# Changing a nanobody against the bacterial protein Dacet_2763

The target was Dacet_2763, a bacterial protein of the UPF0234 family. Its binding site combined one face of a helix with neighbouring strands, and the binder was a nanobody of 125 residues.

Target sequence: MASFDVVNELDLQELDNAVNLVRKEADSRYDFRGSNTEIDLNKKDKVIKIITSDDMKVQAIKEMLVKHASKRGIDGRVFEFGEPENTSKGARKFEIKAVEGLGKDNAKKIVKMIKELKLKVNPSIMDDRVRVEGKKLDDLQQVMHMLKASELDVPLQYVNMK

Starting nanobody: QVQLVESGGGLVQAGGSLRLSCAASGRISGNYVFGWFRQAPGKEREFVAAIAWYGPSTYYADSVKGRFTISRDNAKNTVYLQMNSLKPEDTAVYYCAAGRDLADIMLGLSEYNYWGQGTQVTVSS

Co-folded model of the target and the binder:
Amino acid sequence: MASFDVVNELDLQELDNAVNLVRKEADSRYDFRGSNTEIDLNKKDKVIKIITSDDMKVQAIKEMLVKHASKRGIDGRVFEFGEPENTSKGARKFEIKAVEGLGKDNAKKIVKMIKELKLKVNPSIMDDRVRVEGKKLDDLQQVMHMLKASELDVPLQYVNMK
Amino acid sequence: QVQLVESGGGLVQAGGSLRLSCAASGRISGNYVFGWFRQAPGKEREFVAAIAWYGPSTYYADSVKGRFTISRDNAKNTVYLQMNSLKPEDTAVYYCAAGRDLADIMLGLSEYNYWGQGTQVTVSS
């Protein structure tokens, strides 16, 4: 009996590294001079709080984050971008949440998609992941192939857990 | 960037054994999975075995299960394939691969994997 788990795991150290690179790039770009840009990651909440000067900088920061995160193996689909708000001093503030886990809806959808293949595999939901068990490696490969081709709200990783 | 170098191939009589090594250099991170693939002349490259870089899990193609053993030495950044009870059908070029997760390796996604240059294994009858 072989198995694998379908997860959406977030490496907080790599997220922190990506945020640090965004901060460093914003500090060095001439178009950010005078913007008073602040970028703060709360690792516990997985929320990045940004204050900057205007919507052009907001968009640039989003693009820098996706770029630096991608280089660190973090798919941009994990980011939920909050709506910018004005501060009392005329700056723009917004939050970016990095989502970890499948969530109930995605987990159920994954199980349904696997069952529709009508393979001799047993998907089950466990601790915000989907475990897939089967006797034939080819069946497990077909499941992975199908899931990699799917369009879900979050990225998936395929890991081997005991 | 990960670089992979295979060694240990050669000529062996049927029923014999060989041990392949794959030395890795570069940055190896959390979900990386290493694997062995093989390609016989005129055939497509096929999956042989995989091992998680962090954790106990191993995976084997049905054709080698019970005869081949994949292992690793994290301190030496090396993955091994012990091949026992070799058959002429095992004759192929053996490639080491590294992927970011299990699917990258088990599905043989060449664009996203790092590959070695291969080592020839020839099993005489």
């Amino acid at each position: 009996m072989a198995s694998f788990d379908v997860v959406n795991e977030l490496d907080l150290q790599e997220l922190d590294n990506a945020v640090n690179l965004v901060r460093k790039e914003a500090d060095s770009r001439y178009d950010f001079r005078g913007s008073n840009t602040e970028i703060d990651l709360n690792k516990k909440d997985k929320v990045i709080k940004i204050i900057t000067s205007d919507d052009m900088k907001v968009q640039a920061i989003k693009e820098m984050l996706v770029k630096h995160a991608s280089k660190r193996g973090i798919d941009g689909r994990v980011f939920e971008f909050g709506e910018p708000e004005n501060t009392s001093k005329g700056a723009r503030k917004f939050e970016i949440k990095a989502v970890e886990g499948l969530g109930k809806d995605n987990a159920k959808k994954i199980v349904k998609m696997i069952k529709e293949l009508k393979l001799k595999v047993n998907p089950s939901i466990m601790d915000d992941r989907v475990r897939v068990e089967g006797k034939k490696l080819d069946d497990l490969q077909q499941v992975m192939h199908m899931l990699k081709a799917s369009e879900l709200d979050v990225p998936l990783q395929y890991v081997n857990m005991k | 960037q990960v670089q992979l170098v295979e060694s240990g191939g050669g000529l062996v009589q049927a029923g014999g054994s060989l041990r392949l090594s794959c030395a890795a250099s570069g940055r190896i991170s959390g979900n990386y999975v290493f694997g062995w693939f093989r390609q016989a002349p005129g055939k497509e490259r096929e999956f042989v075995a995989a091992i998680a870089w962090y954790g106990p899990s191993t995976y084997y193609a049905d054709s080698v299960k019970g005869r081949f053993t994949i292992s690793r030495d994290n301190a030496k950044n090396t993955v091994y394939l012990q091949m026992n009870s070799l058959k002429p059908e095992d004759t192929a070029v053996y490639y080491c691969a590294a992927g970011r997760d299990l699917a990258d390796i088990m599905l043989g996604l060449s664009e996203y994997n790092y590959w070695g240059q291969g080592t020839q294994v020839t099993v005489s009858s």

Numbering runs sequentially along each chain rather than by an antibody scheme, and residues belong to the binder unless labelled as the target's. At the start, the nanobody's third binding loop, CDR3, lay against target Leu137, Gln141, Met144, His145 and Lys148 on the helix, and target Phe4 and Tyr158 on the strands.

All structures and binding outcomes here were computed predictions, and none was measured experimentally. Each candidate was made from the best design so far, called the parent, and compared with it.

## p.Val33Ile + p.Ala52Asn + p.Met106Leu

In silico, this candidate's affinity declined sharply relative to the parent. Met106 had rested against target Leu137, Gln141 and Met144, while Val33 and Ala52 had no lasting contacts. The candidate could not be placed reliably on the target, so the cause stayed unclear.

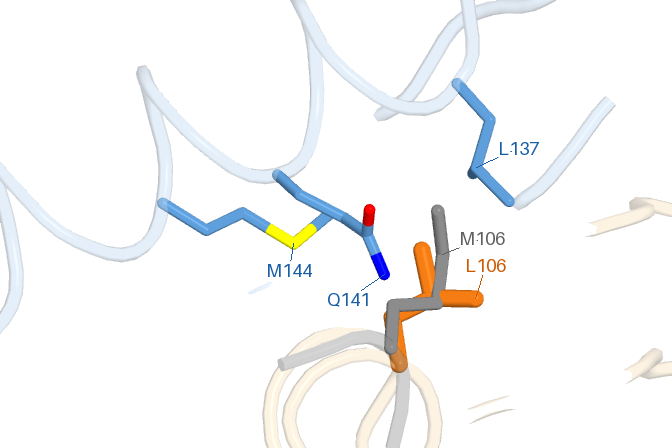
The p.Met106Leu change beside target Leu137, Gln141 and Met144, with the old side chain gray, the new one orange and target residues blue. Dashes in these pictures mark polar contacts in a single prediction; the text goes by what most predictions agree on, which may be fewer bonds.

## p.Val33Ile + p.Ala52Asn + p.Ser57Ala

Predicted affinity for this candidate went far down. Only Ser57, in CDR2, had reached the target, grazing its Asn160 and Met161, and no dependable complex emerged afterwards. The changes at 33 and 52, shared with the previous candidate, were plausible causes.

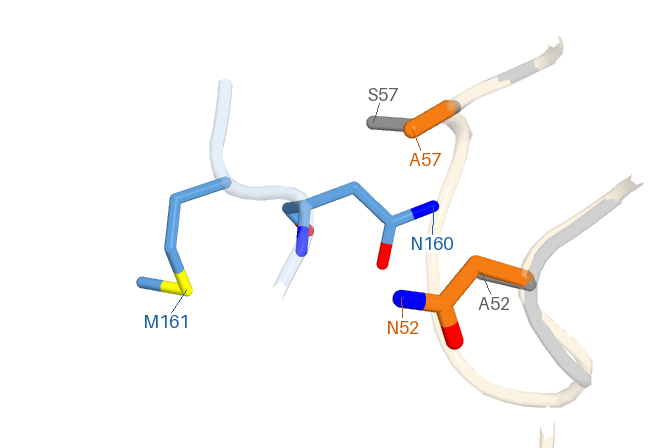
The p.Ser57Ala and p.Ala52Asn changes overlaid on the parent's pose, near target Asn160 and Met161.

## p.Gly30Ser + p.Ser57Ala + p.Met106Leu

Modelled binding after these changes was stronger, and the candidate became the parent. Ala57 settled against target Met161 and Lys162, where serine had made only glancing contact, perhaps because a methyl group suited those long side chains better than a hydroxyl. Leu106 kept methionine's packing with target Leu137 and Met144, but held target Gln141 only through the backbone hydrogen bond. Position 30, in CDR1, remained without stable contact. No single change could be credited.

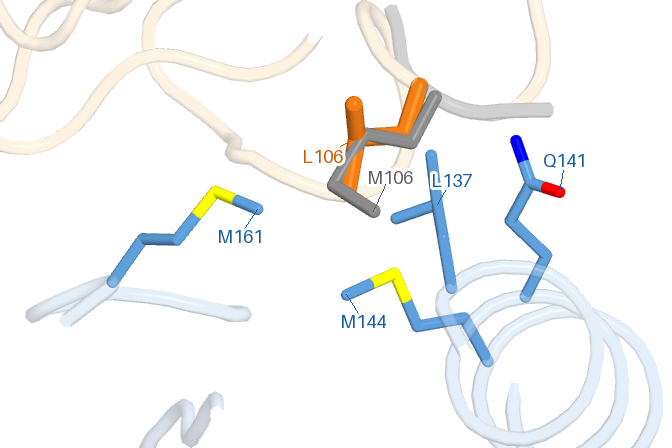
The p.Met106Leu change with target Leu137, Gln141, Met144 and Met161.

## p.Asp101Leu + p.Ala103Gln + p.Leu109Tyr

The predicted effect on binding, judged against the parent, was a large reduction. In CDR3, Asp101 had hydrogen-bonded to the backbone of target Tyr158, Ala103 had fitted among target Met144, Lys148 and Tyr158, and Leu109 had leaned on that lysine. The new binding mode was uncertain, but leucine's side chain cannot form that bond, and glutamine may have been too large.

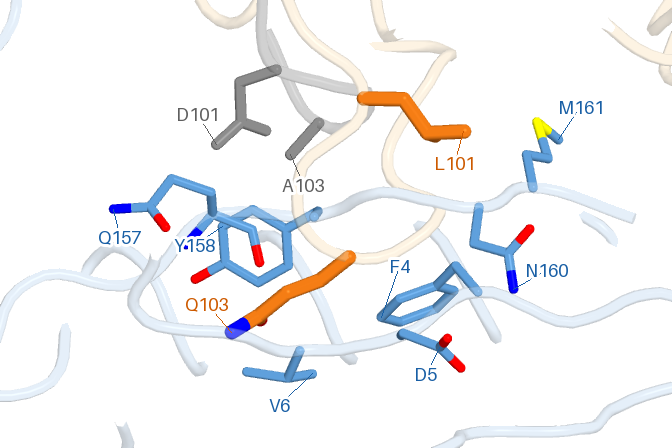
The p.Asp101Leu and p.Ala103Gln changes overlaid on the parent's pose, near target Phe4, Gln157 and Tyr158.

## p.Ala52Asn

Once this change was introduced, the nanobody became a weaker predicted binder. Unlike alanine, Asn52 reached from CDR2 to hydrogen-bond with the backbone of target Met161, but Leu109 lost its contact with target Lys148. An added hydrogen bond did not guarantee a net gain.

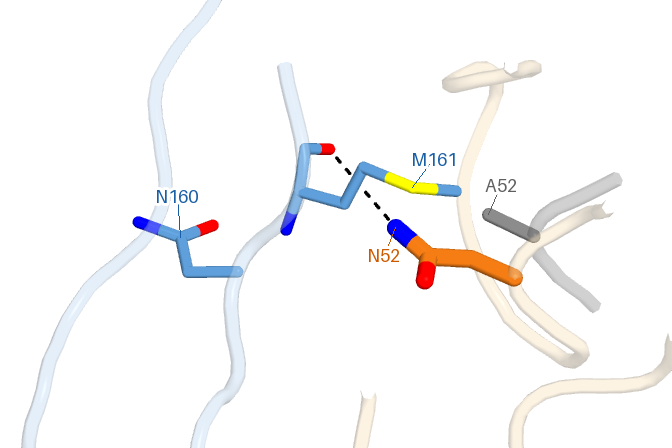
The p.Ala52Asn change beside target Asn160 and Met161.

## p.Asp104Asn

Relative to the parent, this change greatly weakened the computed association. Asp104 in CDR3 had formed a salt bridge with target Lys148, and with asparagine no convincing complex was found. Because the two side chains are similar in size, the lost negative charge was the likely cause.

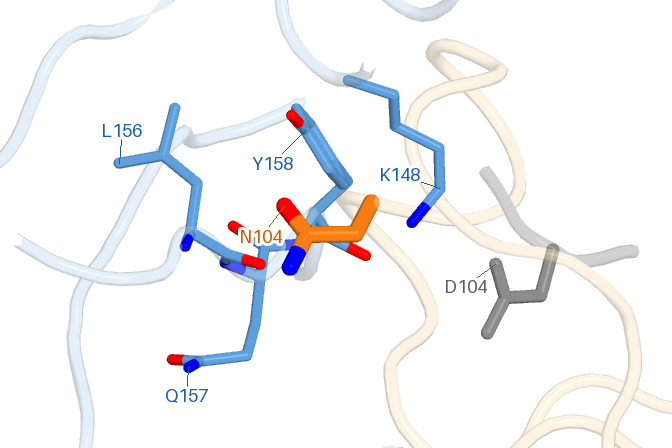
The p.Asp104Asn change overlaid on the parent's pose, near target Lys148 and Tyr158.

## p.Asp101Asn

In silico, affinity fell far below the parent's. Asp101 had lain against target Gln157 and Tyr158, bonding to the latter's backbone, whereas the candidate had no well-defined placement. A carboxylate generally accepts hydrogen bonds more strongly than an amide, which may explain the cost of so small a change.

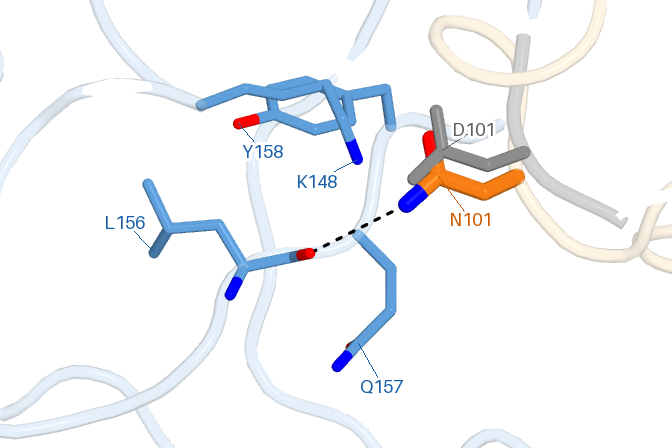
The p.Asp101Asn change with target Lys148, Gln157 and Tyr158.

## p.Arg27Gly + p.Asp101Pro + p.Leu102Asp

Predicted affinity dropped steeply. Arg27 in CDR1 had formed salt bridges with target Asp11 and Glu14. Leu102 had nestled among target Phe4, Met144, Tyr158 and Met161, pairing its backbone with that of the tyrosine. No trustworthy complex resulted, and likely burdens included a charge in this hydrophobic patch and the loss of Asp101's hydrogen bond.

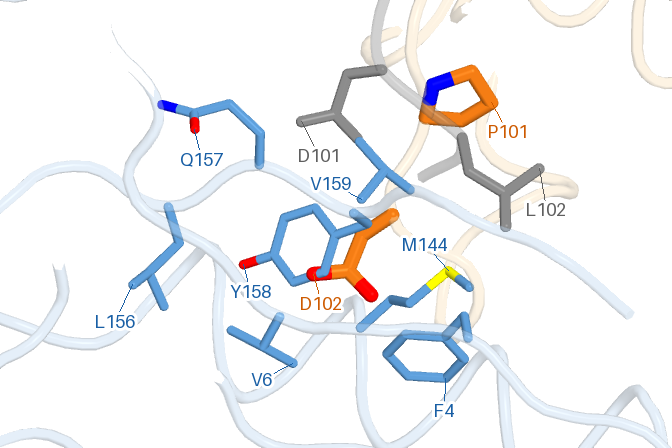
The p.Leu102Asp and p.Asp101Pro changes overlaid on the parent's pose, near target Phe4, Met144 and Tyr158.

## p.Tyr59Glu + p.Leu106Ile + p.Leu107Arg

Modelled binding after these changes was much weaker. Tyr59 in CDR2 had covered target Ala2, Leu137 and Met161, while both leucines had lain on the helix around target Met144. The new contacts could not be established, but glutamate and arginine probably matched these largely nonpolar surfaces poorly.

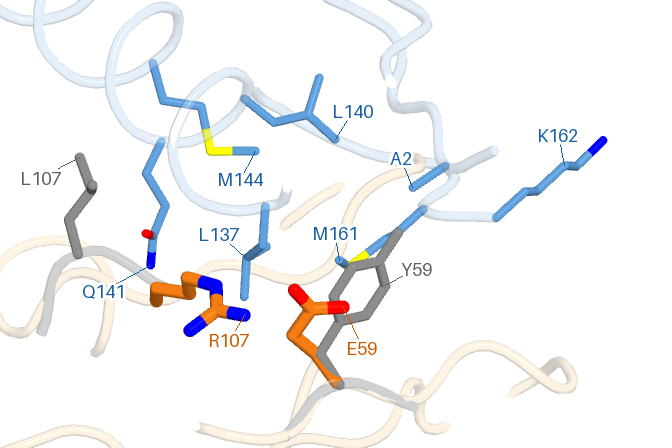
The p.Tyr59Glu and p.Leu107Arg changes overlaid on the parent's pose, near target Leu137, Met144 and Met161.

## p.Arg27Asn + p.Tyr59Leu + p.Asp101Tyr

The computed effect on binding was a large reduction from the parent. The changes removed Arg27's charge, Tyr59's broad ring and the carboxylate that had engaged target Tyr158, and no reliable arrangement remained. Losing Asp101 might have sufficed, given the earlier result with asparagine.

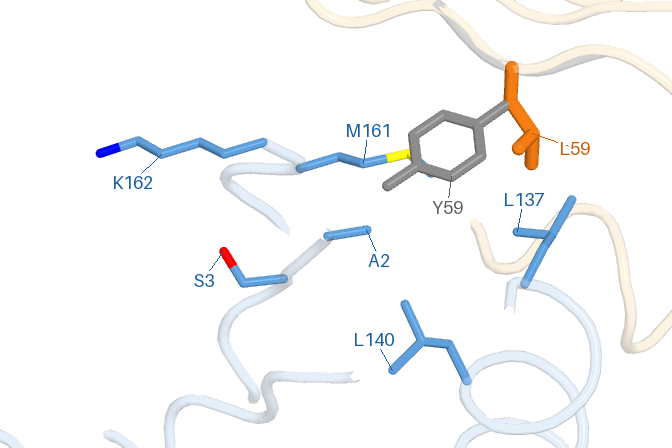
The p.Tyr59Leu change overlaid on the parent's pose, near target Ala2, Leu137 and Met161.

## p.Ser29Phe + p.Asn31Arg + p.Arg100Thr

With these changes, the nanobody became a weaker predicted binder. In CDR1, Arg31 traded asparagine's packing against target Val159 for a salt bridge with target Glu9, while position 29 stayed disengaged. In CDR3, Arg100's hydrogen bond to the backbone of target Arg72 gave way to a threonine that only brushed target Tyr158 and Val159. The new salt bridge apparently did not repay the losses.

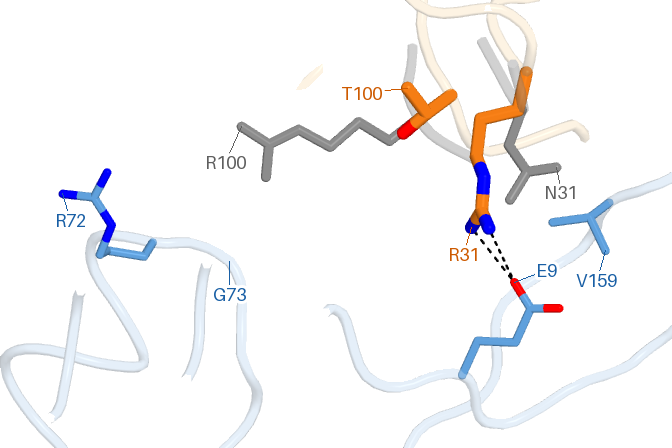
The p.Asn31Arg and p.Arg100Thr changes with target Glu9, Arg72 and Val159.

## p.Tyr112Glu

Relative to the parent, this change strengthened the predicted association, and it was carried forward. Neither tyrosine nor glutamate at this CDR3 position touched the target consistently, so the contacts did not explain the gain.

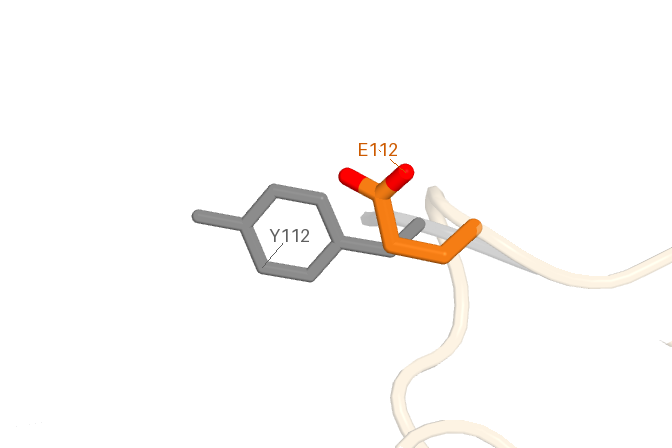
The p.Tyr112Glu change, with no target residue near enough to draw.

## p.Ile51Leu + p.Ala52Phe + p.Leu106Thr

In silico, affinity declined severely relative to the new parent. There, Ala52 had pressed against target Met161 and Ile51 had skimmed it. The candidate's position on the target was unresolved. Phenylalanine may have crowded that methionine, and threonine offered less nonpolar surface than Leu106 to target Leu137 and Met144.

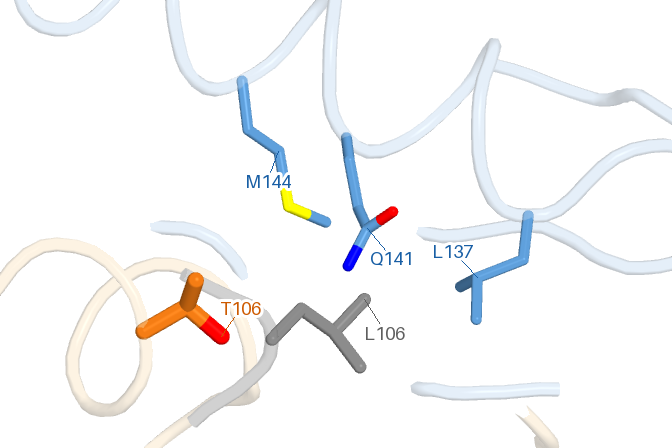
The p.Leu106Thr change overlaid on the parent's pose, near target Leu137, Gln141 and Met144.

## p.Tyr59Thr + p.Leu102Pro + p.Ala103Gln

Predicted affinity went down sharply. In the parent, Tyr59 had bonded to the backbones of target Ser3 and Lys162, and Leu102 and Ala103 had covered target Met144 and Tyr158. The candidate docked differently, with Thr59 and Pro102 against target Tyr30 and Gln103 lacking a steady partner. Proline has no backbone amide hydrogen and restricts loop shape, which may have disrupted pairing with the target strand.

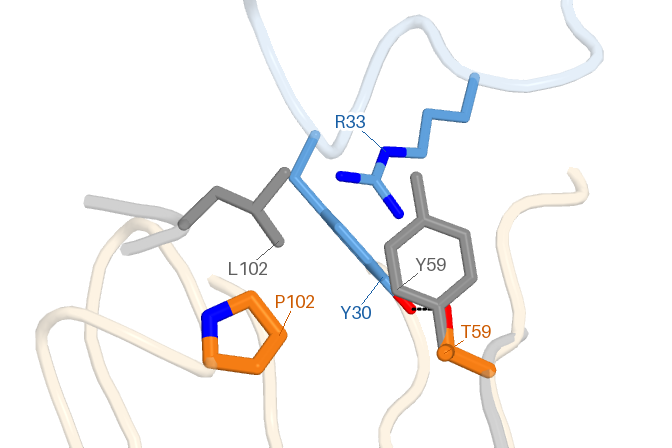
The p.Tyr59Thr and p.Leu102Pro changes near target Tyr30 and Arg33, with the parent overlaid on the candidate's pose.

## p.Leu107Val

Modelled binding after this change was weaker. Valine still met target Met144 and His145 but no longer reached target Gln141. Elsewhere, Leu102 lost target Met144 and Val33 lost target Met161, although Leu102 gained target Val159 and Ala103 gained target Lys148. Leucine's extra reach seemed to help seat the loop on the helix.

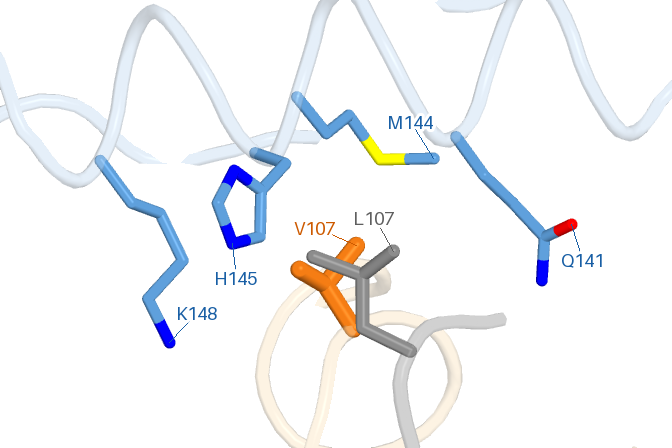
The p.Leu107Val change with target Gln141, Met144, His145 and Lys148.

## p.Ile51Met + p.Leu102Trp + p.Ala103Ile

The predicted effect, judged against the parent, was a large loss of binding. Ile51 had been marginal, but Leu102 and Ala103 had sat directly on target Met144 and Tyr158. Enlarging both may have overfilled that space, although there was no credible complex to confirm it.

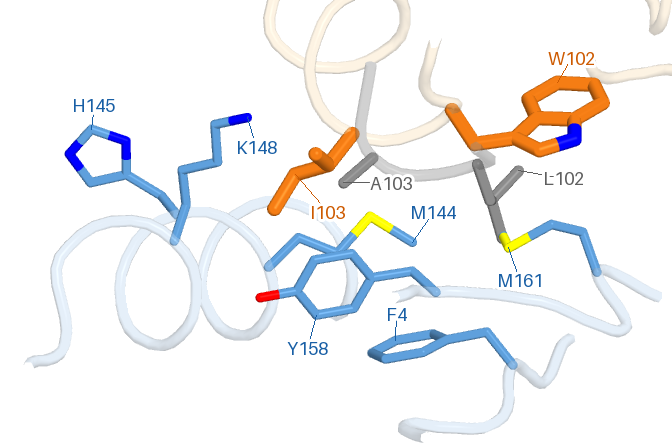
The p.Leu102Trp and p.Ala103Ile changes with target Phe4, Met144 and Tyr158.

## p.Ala52Asn + p.Tyr54Gly + p.Gly99Asn

Once these changes were introduced, the nanobody became a much tighter predicted binder, and all three were kept. Asn52 retained alanine's packing against target Met161 and added a hydrogen bond to its backbone, while Ala103 gained contact with target Lys148. Positions 54 in CDR2 and 99 in CDR3 had no persistent contacts before or after.

Alone in an earlier parent, p.Ala52Asn had made the same bond yet lowered predicted affinity. Adding one glycine and removing another may have altered how the loops sat, but the individual contributions were not separated.

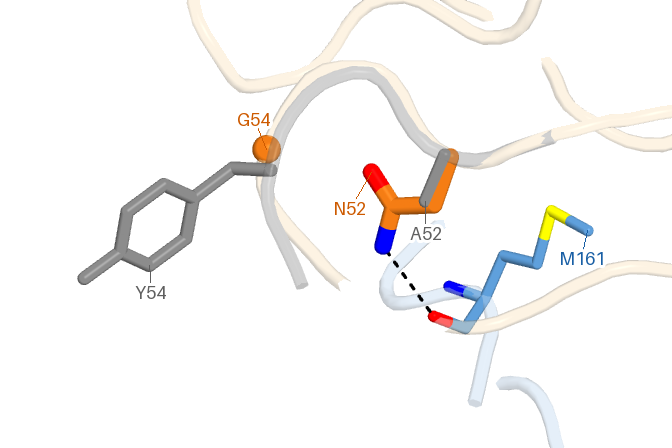
The p.Ala52Asn and p.Tyr54Gly changes with target Met161.

## p.Asn52Arg + p.Tyr59Thr + p.Leu107Pro

Relative to the parent, these changes greatly weakened the modelled association. Asn52 and Tyr59 had combined packing around target Met161 with hydrogen bonds to the target backbone, and Leu107 had covered the helix. No clear binding mode survived. Arginine may have been too long, threonine too short, or proline too constraining.

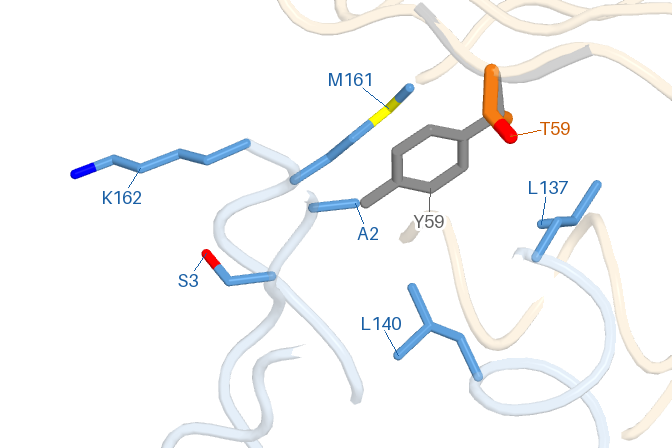
The p.Tyr59Thr change overlaid on the parent's pose, near target Ser3, Leu137, Met161 and Lys162.

## The final design and what the target favored

The best design carried p.Gly30Ser + p.Ala52Asn + p.Tyr54Gly + p.Ser57Ala + p.Gly99Asn + p.Met106Leu + p.Tyr112Glu. It was predicted to bind far better than the starting nanobody, and its interface was modelled with confidence.

Final nanobody: QVQLVESGGGLVQAGGSLRLSCAASGRISSNYVFGWFRQAPGKEREFVAAINWGGPATYYADSVKGRFTISRDNAKNTVYLQMNSLKPEDTAVYYCAANRDLADILLGLSEENYWGQGTQVTVSS

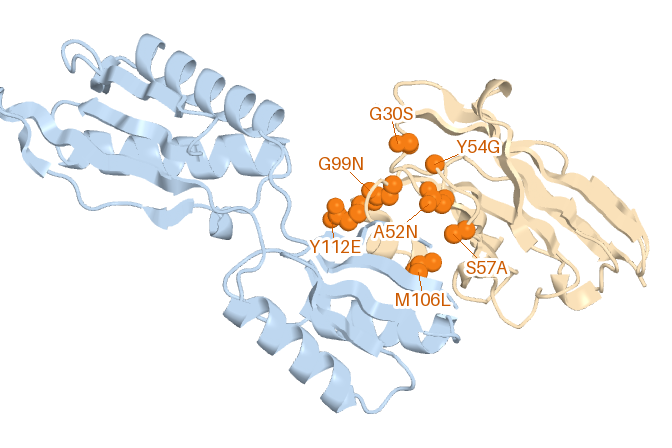
The whole final complex, with the target pale blue, the binder pale orange and side chains that differ from the start as orange spheres.

The predictions favored a hydrophobic CDR3 patch supported by aspartates. Asp101 bonded to the backbone of target Tyr158, and Asp104 paired with target Lys148, which Leu109 also touched. Even asparagine was a poor substitute for either aspartate. Leu102 and a small Ala103 fitted between the target's strands and helix, while Leu106 and Leu107 covered the helix, with leucine preferred over valine at 107.

Around the target's chain ends, the favored design used an aromatic Tyr59, a small Ala57 and a hydrogen-bonding Asn52, the last favored only alongside Gly54 and Asn99. Val33 and framework Phe47 added nonpolar packing against target Met161 and Leu137, respectively. Glu112 helped without any steady contact.

The predictions argued most directly against neutralizing Asp101 or Asp104 and against shortening Leu107. Less certainly, because the changes came in groups, they also disfavored replacing Tyr59, enlarging positions 102 and 103, and putting charge or proline at 102 or 107.